# Shaping a nanobody against ribose 5-phosphate isomerase B

The target is ribose 5-phosphate isomerase B, an enzyme that interconverts ribose 5-phosphate and ribulose 5-phosphate. Its site here combines helical surfaces bearing several glutamates with two loops, one rich in threonine.

Target sequence: MIFLGSDHAGFELKESIKNYLKEKGINYLDMGTDSLKSVDYPDYALKVAEKVKADDDKNSFGILVCGTGIGMEIAANKINGIRAALAYDEYTAEVAKKHNNANVLTLGGRTTTPTEAIRYIDKFMSSGYEGGRHEDRISKIASMEKLKD

Starting nanobody: QVQLQESGGGLVQAGGSLRLSCATSTHISDFYYVAWFRQAPGKEREFVAVLKVGRDKIDYANSVKNRFTISRDNAKNTVYLQMNSLKPEDTAVYYCAAELASDDDDDDDGGVNWGQGTQVTVSS

Folding the sequences together gives this model.
């Protein structure tokens, strides 16, 4: 399952991603926005992050789109258990999974074309987490979440 | 605050051509993107084409690639969708949508701006 979210700046790209997922028969849930008005991207980062955490399928992930993807990355990473990664080329999309075991991919709606986004999503989905030494670093990141006192 | 108006729809036979226009109330350079969407009866609205203004890049849905061309006329504040080799499955209401790059204190126009749509019907 892929959980989708965007603010108004990411709306066009999110809709083009939906088109692609339908075409490929890939299951998705669109958490919004579909508003004509300006909306606050952290609200959608939270909605998607909660779905990713609650889902039983460990292959499920989120896609969050804002203007550059940076705001979504920052906001989603505030949620314990979320590893959100901005993809801005195929290499960053690949290593987001292979090295960082990301469970949320963020994209820039103002900076990324649909064809580029599709290539990043495909690279992310076709990549396997490598584990090994990368797990040691991810465990340190998880430990940092427990320092919020 | 920003107005978008589509025109150029109509009835055309399969294999034919139409050119849609999206007239805007401001300069094309004032937008982050201008995109075309379409919606067939009983179906969800779907992406067709986009002009990413700041990057000066154009992209298309796979279903229309090599048949549709997006272009613009800056002097007329108009974005076009040239649709060639039309098929019955292209029948839909076509909408243009745009995000204004200037983010002033106008909350009502801070989101995505949509036109009213223009009907395209392709007969077999």
């Amino acid at each position: 399952m892929i959980f989708l979210g965007s603010d108004h700046a990411g709306f066009e790209l999110k809709e083009s991603i939906k088109n692609y997922l339908k075409e490929k028969g890939i299951n998705y849930l669109d958490m919004g926005t579909d508003s004509l008005k300006s909306v606050d991207y952290p609200d959608y980062a939270l909605k998607v992050a909660e779905k990713v955490k609650a889902d039983d399928d460990k292959n499920s992930f989120g896609i969050l789109v804002c203007g550059t993807g940076i705001g979504m990355e920052i906001a989603a990473n505030k949620i314990n258990g979320i590893r959100a990664a901005l993809a801005y080329d195929e290499y960053t999309a690949e290593v987001a999974k292979k090295h960082n075991n990301a469970n949320v991919l963020t994209l820039g709606g103002r900076t990324t074309t649909p064809t580029e986004a599709i290539r990043y999503i495909d690279k992310f989905m076709s990549s396997g987490y490598e584990g090994g030494r990368h797990e040691d670093r991810i465990s340190k990141i998880a430990s940092m979440e427990k320092l919020k006192d | 605050q920003v107005q978008l108006q589509e025109s150029g729809g109509g009835l055309v036979q399969a294999g034919g051509s139409l050119r849609l226009s999206c007239a805007t109330s401001t300069h094309i350079s004032d937008f982050y993107y201008v995109a075309w969407f379409r919606q067939a009866p009983g179906k969800e609205r779907e992406f067709v084409a986009v002009l990413k203004v700041g990057r000066d890049k154009i992209d298309y849905a796979n279903s229309v690639k090599n048949r549709f061309t997006i272009s613009r006329d800056n002097a007329k504040n108009t974005v076009y969708l040239q649709m060639n080799s039309l098929k019955p499955e292209d029948t839909a209401v076509y909408y243009c949508a745009a995000e204004l790059a200037s983010d002033d204190d106008d909350d009502d126009d801070g989101g995505v701006n949509w036109g009213q749509g223009t009907q395209v019907t392709v007969s077999s």

All structures and binding changes below come from computer predictions, and none is measured. Residues are numbered sequentially along each chain, not by an antibody scheme. Each design is compared with its parent, the best design up to that point.

## CDR1 and CDR2 at the threonine-rich loop and nearby helices

Do Tyr32 to Thr and Asp59 to Asn leave the nanobody binding better or worse? Far worse, by prediction, with no reliable placement on the target. In the parent, Tyr32 in CDR1 rests against target Arg110, while Asp59 in CDR2 hydrogen-bonds to target Thr113 and Thr115, including the latter's backbone. A carboxylate suits this start of a helix, and neutral Asn may cap it less well, but the two substitutions cannot be judged separately.

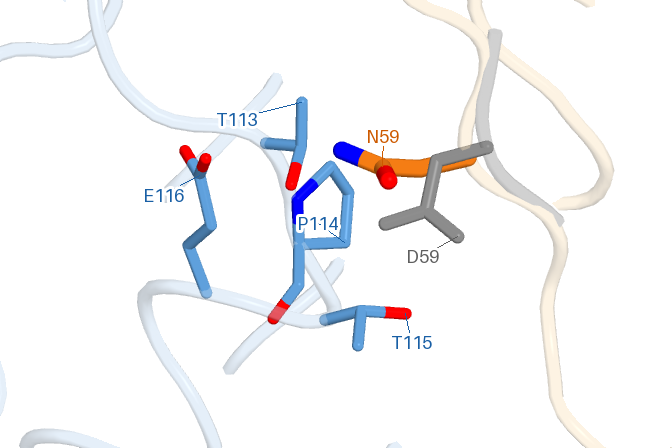
Asp59 to Asn, laid onto the parent's pose near target Thr113 and Thr115, with the old side chain gray, the new one orange and target residues blue. Dashes in these pictures mark polar contacts in a single prediction; some don't hold up in repeat predictions, and the text doesn't count them.

Does Lys52 to Arg make the binder less effective? Yes, predicted binding falls sharply, and the pose becomes uncertain. Lys52 in CDR2 forms a salt bridge with target Glu12 and hydrogen-bonds to the backbone of target Gly109 and Thr112. Arg keeps the charge, so its broad, flat end probably fits poorly where the compact lysine amine sits.

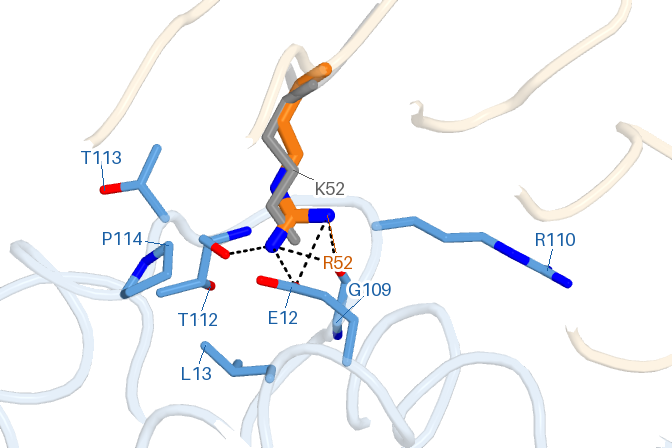
Lys52 to Arg among target Glu12, Gly109, Thr112 and Thr113.

Should we expect Tyr32 to Glu to boost binding? No, expect little change, so the parent stays. Glu32 lies against target Arg110 as Tyr did, and binder Phe47 gains contact with target Glu12. No salt bridge appears at position 32, which suggests that a nearby opposite charge is not enough to help.

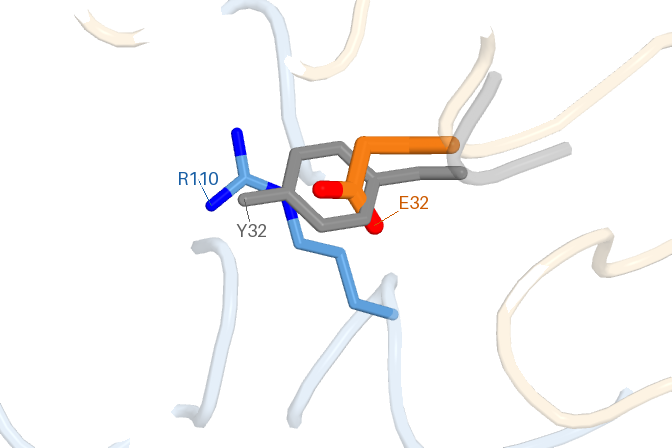
Tyr32 to Glu beside target Arg110.

Does the Val50 to Thr design lose or gain affinity? It gains predicted affinity and becomes the parent. Val50 in CDR2 touches target Glu12 and Pro114. Thr, similar in shape, keeps those contacts and adds a hydrogen bond to Glu12, although binder Phe37 loses contact with that glutamate. Giving the carboxylate a hydroxyl partner in place of a methyl group plausibly explains the gain.

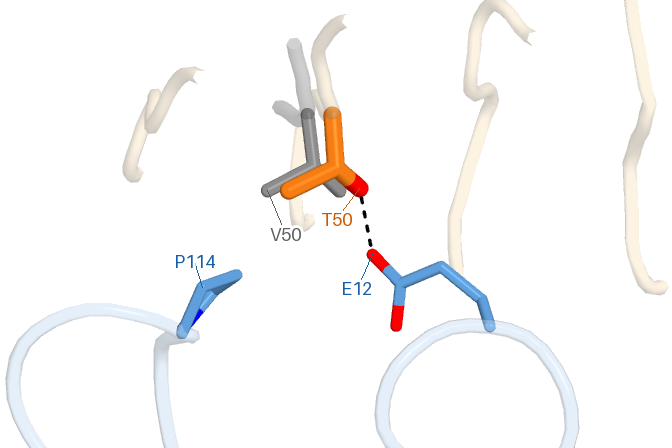
Val50 to Thr next to target Glu12 and Pro114.

## CDR3 and the CDR1 edge

Is there any binding benefit from Gly110 to Val with Val112 to Tyr? None; this CDR3 pair is a predicted liability. Gly110 only grazes the target, and Val110 finds no lasting contact. Tyr112 touches target His8 and Leu36, but lacks valine's contact with target Phe11 and its backbone hydrogen bond with Leu36. Binder Thr50 and Lys52 also lose contacts while framework residues gain some, so the added bulk may shift how the nanobody sits.

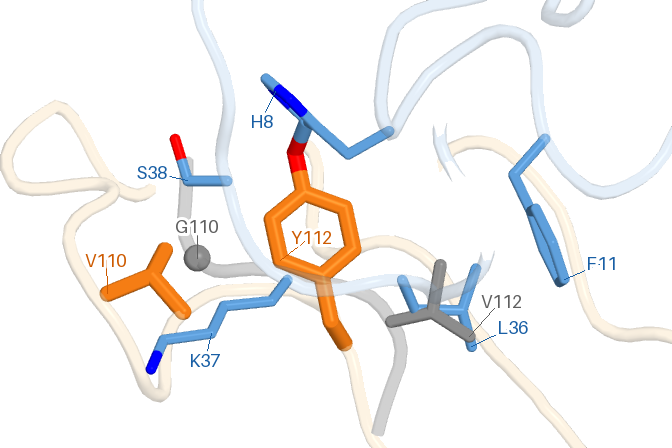
Gly110 to Val and Val112 to Tyr near target His8, Phe11 and Leu36.

What would you expect from Tyr32 to Trp together with Gly110 to Gln? Expect stronger binding, probably, and both substitutions carry forward. Trp32 retains the contact with target Arg110, Gln110 only brushes target Lys37 and Ser38, and binder Phe37 now reaches target Phe11. A larger aromatic face could suit the arginine, though this design alone cannot assign the credit.

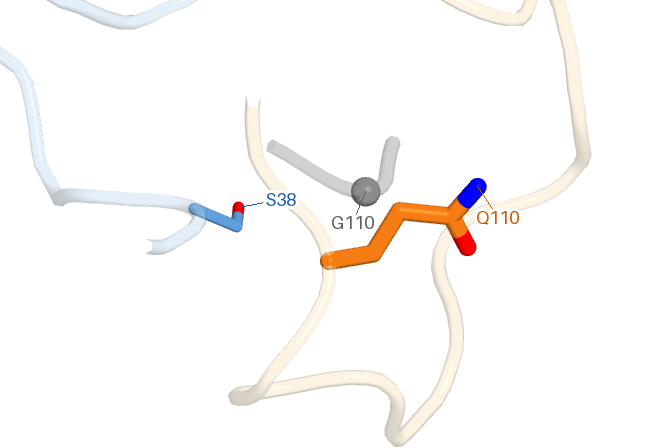
Gly110 to Gln near target Ser38.

## The hydrogen bonds of CDR2

Is binding better or worse with Asp59 to Thr? It is predicted to be far worse, and no dependable pose emerges. The parent's Asp59 lies along target Thr113, Pro114 and Thr115, hydrogen-bonding to the threonines. Thr is uncharged and branched, and probably cannot reproduce that network. Because this substitution comes alone, it points directly to the importance of Asp59.

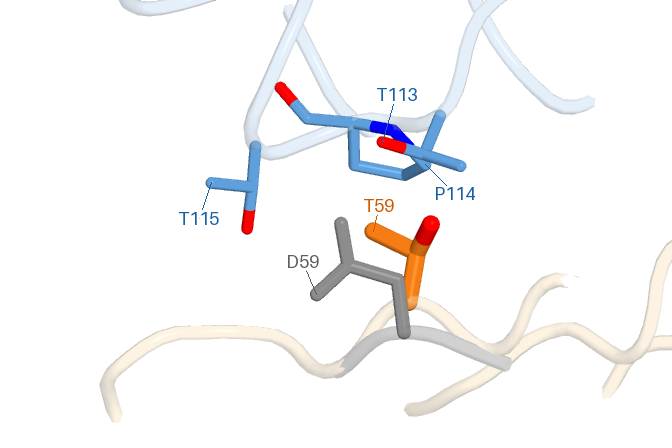
Asp59 to Thr, laid onto the parent's pose beside target Thr113, Pro114 and Thr115.

Does Thr50 to Val render the binder less effective? Yes, modelled binding weakens. Val still sits against target Glu12 and Pro114, but the hydrogen bond to Glu12 disappears. New contacts from binder Phe47 to target Glu12 and Asn19 apparently do not compensate. Swapping in both directions supports the view that the hydroxyl is what matters.

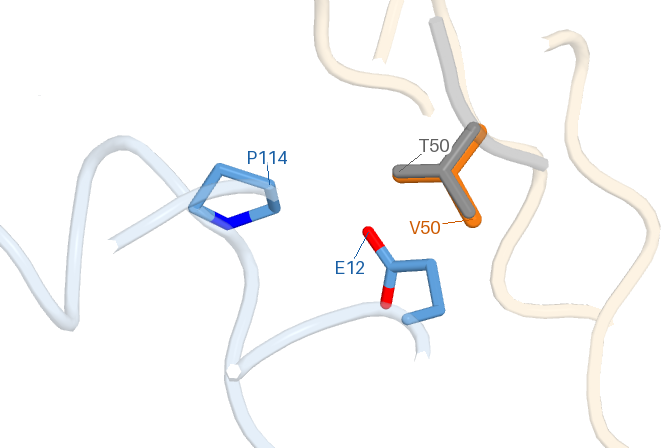
Thr50 to Val beside target Glu12 and Pro114.

## Outer CDR3 and the surroundings of target Glu12

Is Ser102 to Tyr likely to strengthen binding? No, the prediction is about level, and the substitution is not kept. Neither residue at this CDR3 position holds a steady contact with the target, so the ring seems to have nothing to engage. Elsewhere, binder Lys52 gains contact with target Thr113 while binder Asp59 loses its hydrogen bond to it.

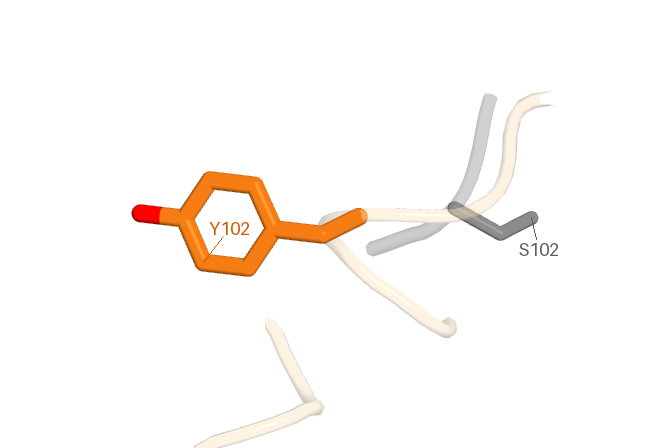
Ser102 to Tyr, with no target residue close enough to draw.

Is affinity lost or gained with Lys52 to Gly and Asp109 to Ser? Much is predicted to be lost, and the nanobody cannot be placed with confidence. Gly removes the side chain that links target Glu12 to the backbone of target Gly109 and Thr112. Binder Asp109 in CDR3 merely skims target Leu36, Lys37 and Ser38. Losing the lysine is therefore the likelier cause, though it is not isolated here.

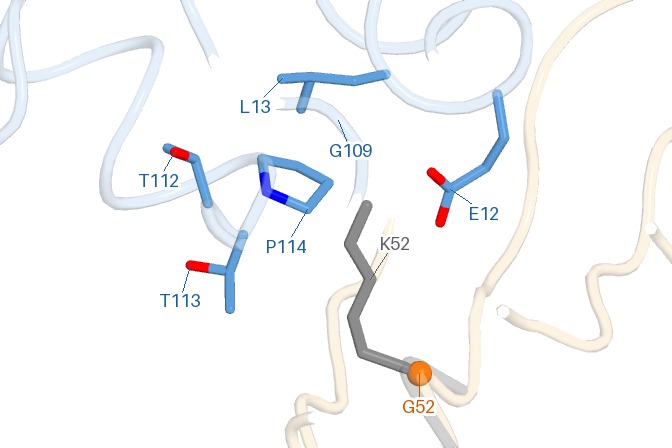
Lys52 to Gly, laid onto the parent's pose among target Glu12, Gly109 and Thr112.

Does binding benefit from Trp32 to Val with Tyr33 to Gln? No, the pair is a severe predicted liability and leaves no trustworthy pose. In the parent, Trp32 leans on target Arg110, while Tyr33 lies against target Glu12 and hydrogen-bonds to the backbone of target His8. Removing both CDR1 rings probably costs too much contact surface, but each one's share is unknown.

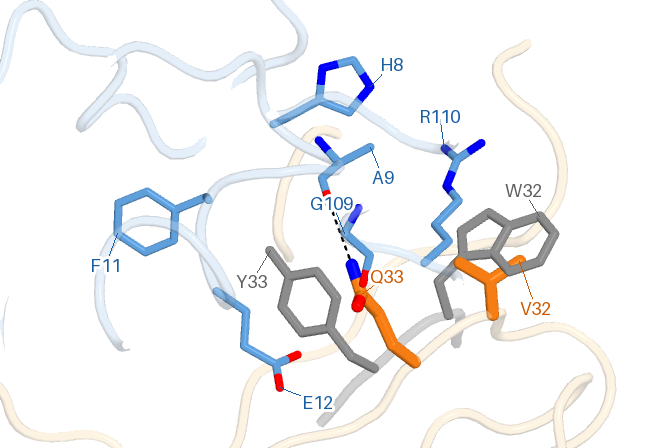
Trp32 to Val and Tyr33 to Gln near target His8, Glu12 and Arg110.

## The base of CDR3

What should happen to binding with Val112 to Pro? Expect it to be far weaker. Binder Val112 touches target Phe11 and Ser35 and shares a backbone hydrogen bond with Ser35, whereas Pro only grazes target Leu36. Binder Trp114 also loses its hydrogen bond to Ser35, and binder Phe37 its contact with Phe11. Proline lacks a backbone NH and restricts the chain, either of which could disrupt this pairing.

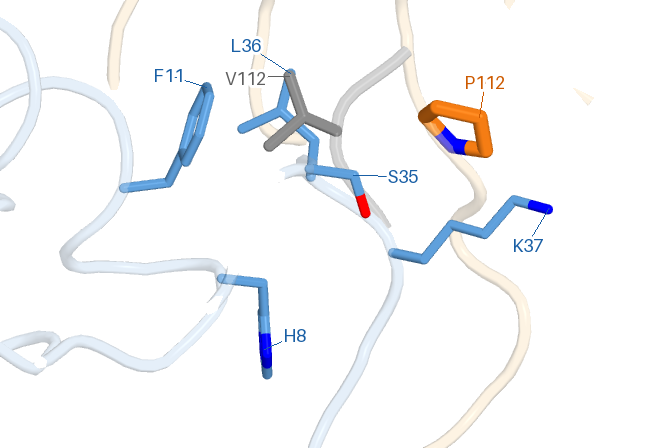
Val112 to Pro near target Phe11, Ser35 and Leu36.

Do Tyr33 to Met and Gly111 to Leu leave binding better or worse? Worse, according to the prediction. Met33 still touches target Glu12 but loses the hydrogen bond to the backbone of target His8. Where Gly111 made only glancing contact, Leu111 meets target His8 and Ser38 and forms a backbone hydrogen bond with target Leu36. Despite these and other gains, binder Phe37, Thr50 and Lys52 lose contacts. The lost interactions may be worth more than the new ones, though neither substitution can be singled out.

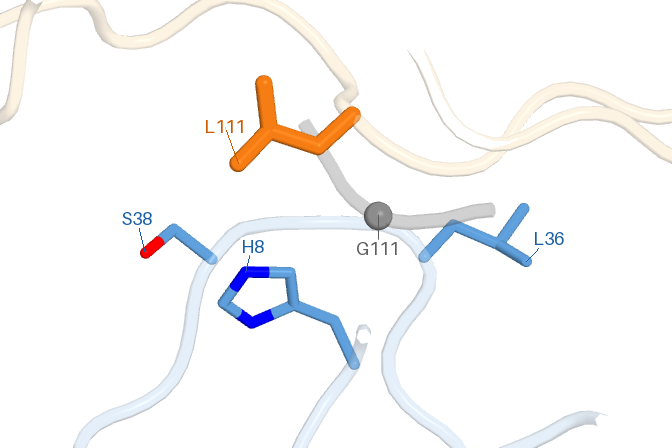
Gly111 to Leu near target His8, Leu36 and Ser38, with the parent laid onto the new pose.

## The CDR1 rings and neighbouring CDR2

Do Trp32 to Tyr and Thr50 to Val make the binder less effective? Yes, computed binding drops steeply. Tyr32 keeps the contact with target Arg110, Val50 forfeits the hydrogen bond to target Glu12, and binder Phe37 leaves target Phe11. The decline exceeds that from Thr50 to Val alone in the same parent, suggesting that the larger ring of Trp32 makes its own contribution.

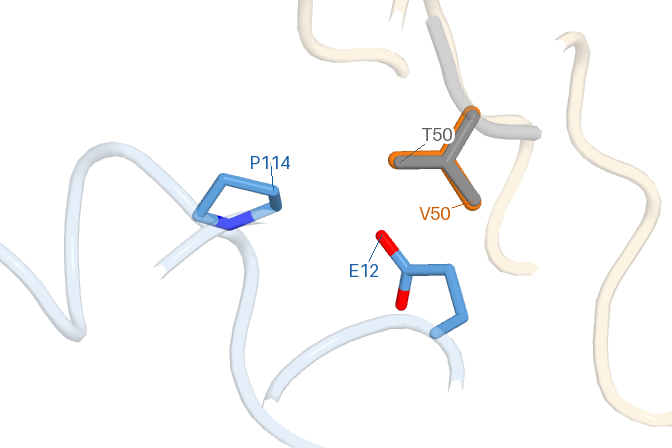
Thr50 to Val with target Glu12 and Pro114.

Should we expect Tyr33 to Trp to boost binding? Yes, a boost is predicted, and the substitution is kept. Like Tyr, Trp33 rests against target Glu12, but its hydrogen bond goes to the backbone of target Ala9 instead of His8. The indole offers a broad surface and an NH donor, a combination that may fit this spot more closely.

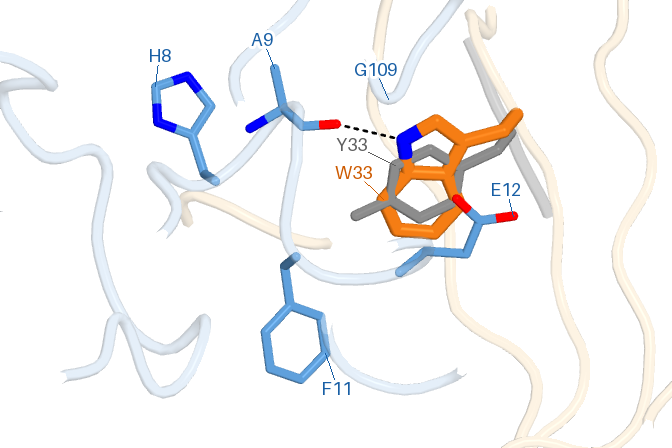
Tyr33 to Trp near target His8, Ala9 and Glu12.

## The whole interface

The best design overall carries Tyr32 to Trp, Tyr33 to Trp, Val50 to Thr and Gly110 to Gln. Its predicted binding is far better than the starting nanobody's, and its interface is modelled with confidence.

Final sequence: QVQLQESGGGLVQAGGSLRLSCATSTHISDFWWVAWFRQAPGKEREFVATLKVGRDKIDYANSVKNRFTISRDNAKNTVYLQMNSLKPEDTAVYYCAAELASDDDDDDDQGVNWGQGTQVTVSS

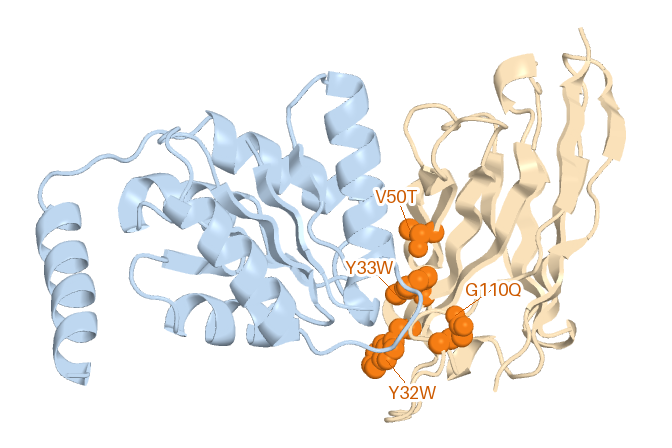
The final complex, with the target pale blue, the binder pale orange and side chains that differ from the start as orange spheres.

The predictions favor surrounding target Glu12 with complementary binder side chains: lysine at 52 for the salt bridge, threonine at 50 for a hydrogen bond, and tryptophan at 33 to cover the glutamate and bond to nearby backbone. They also favor binder Asp59 against target Thr113 and Thr115, Trp32 against target Arg110, and Val112 pairing its backbone with the target loop around Ser35. Binder Phe37, Glu44, Phe47, Glu99 and Trp114 add packing and salt bridges, but their preferences are untested.

The predictions argue against even a charge-preserving arginine at binder position 52, against removing the carboxylate at 59 or the hydroxyl at 50, and against proline at 112 or stripping both rings from CDR1. Extra bulk in CDR3 brings no dependable predicted gain. They favor substitutions that preserve the existing fit while adding a hydrogen bond or a broader ring where the binder already touches the target.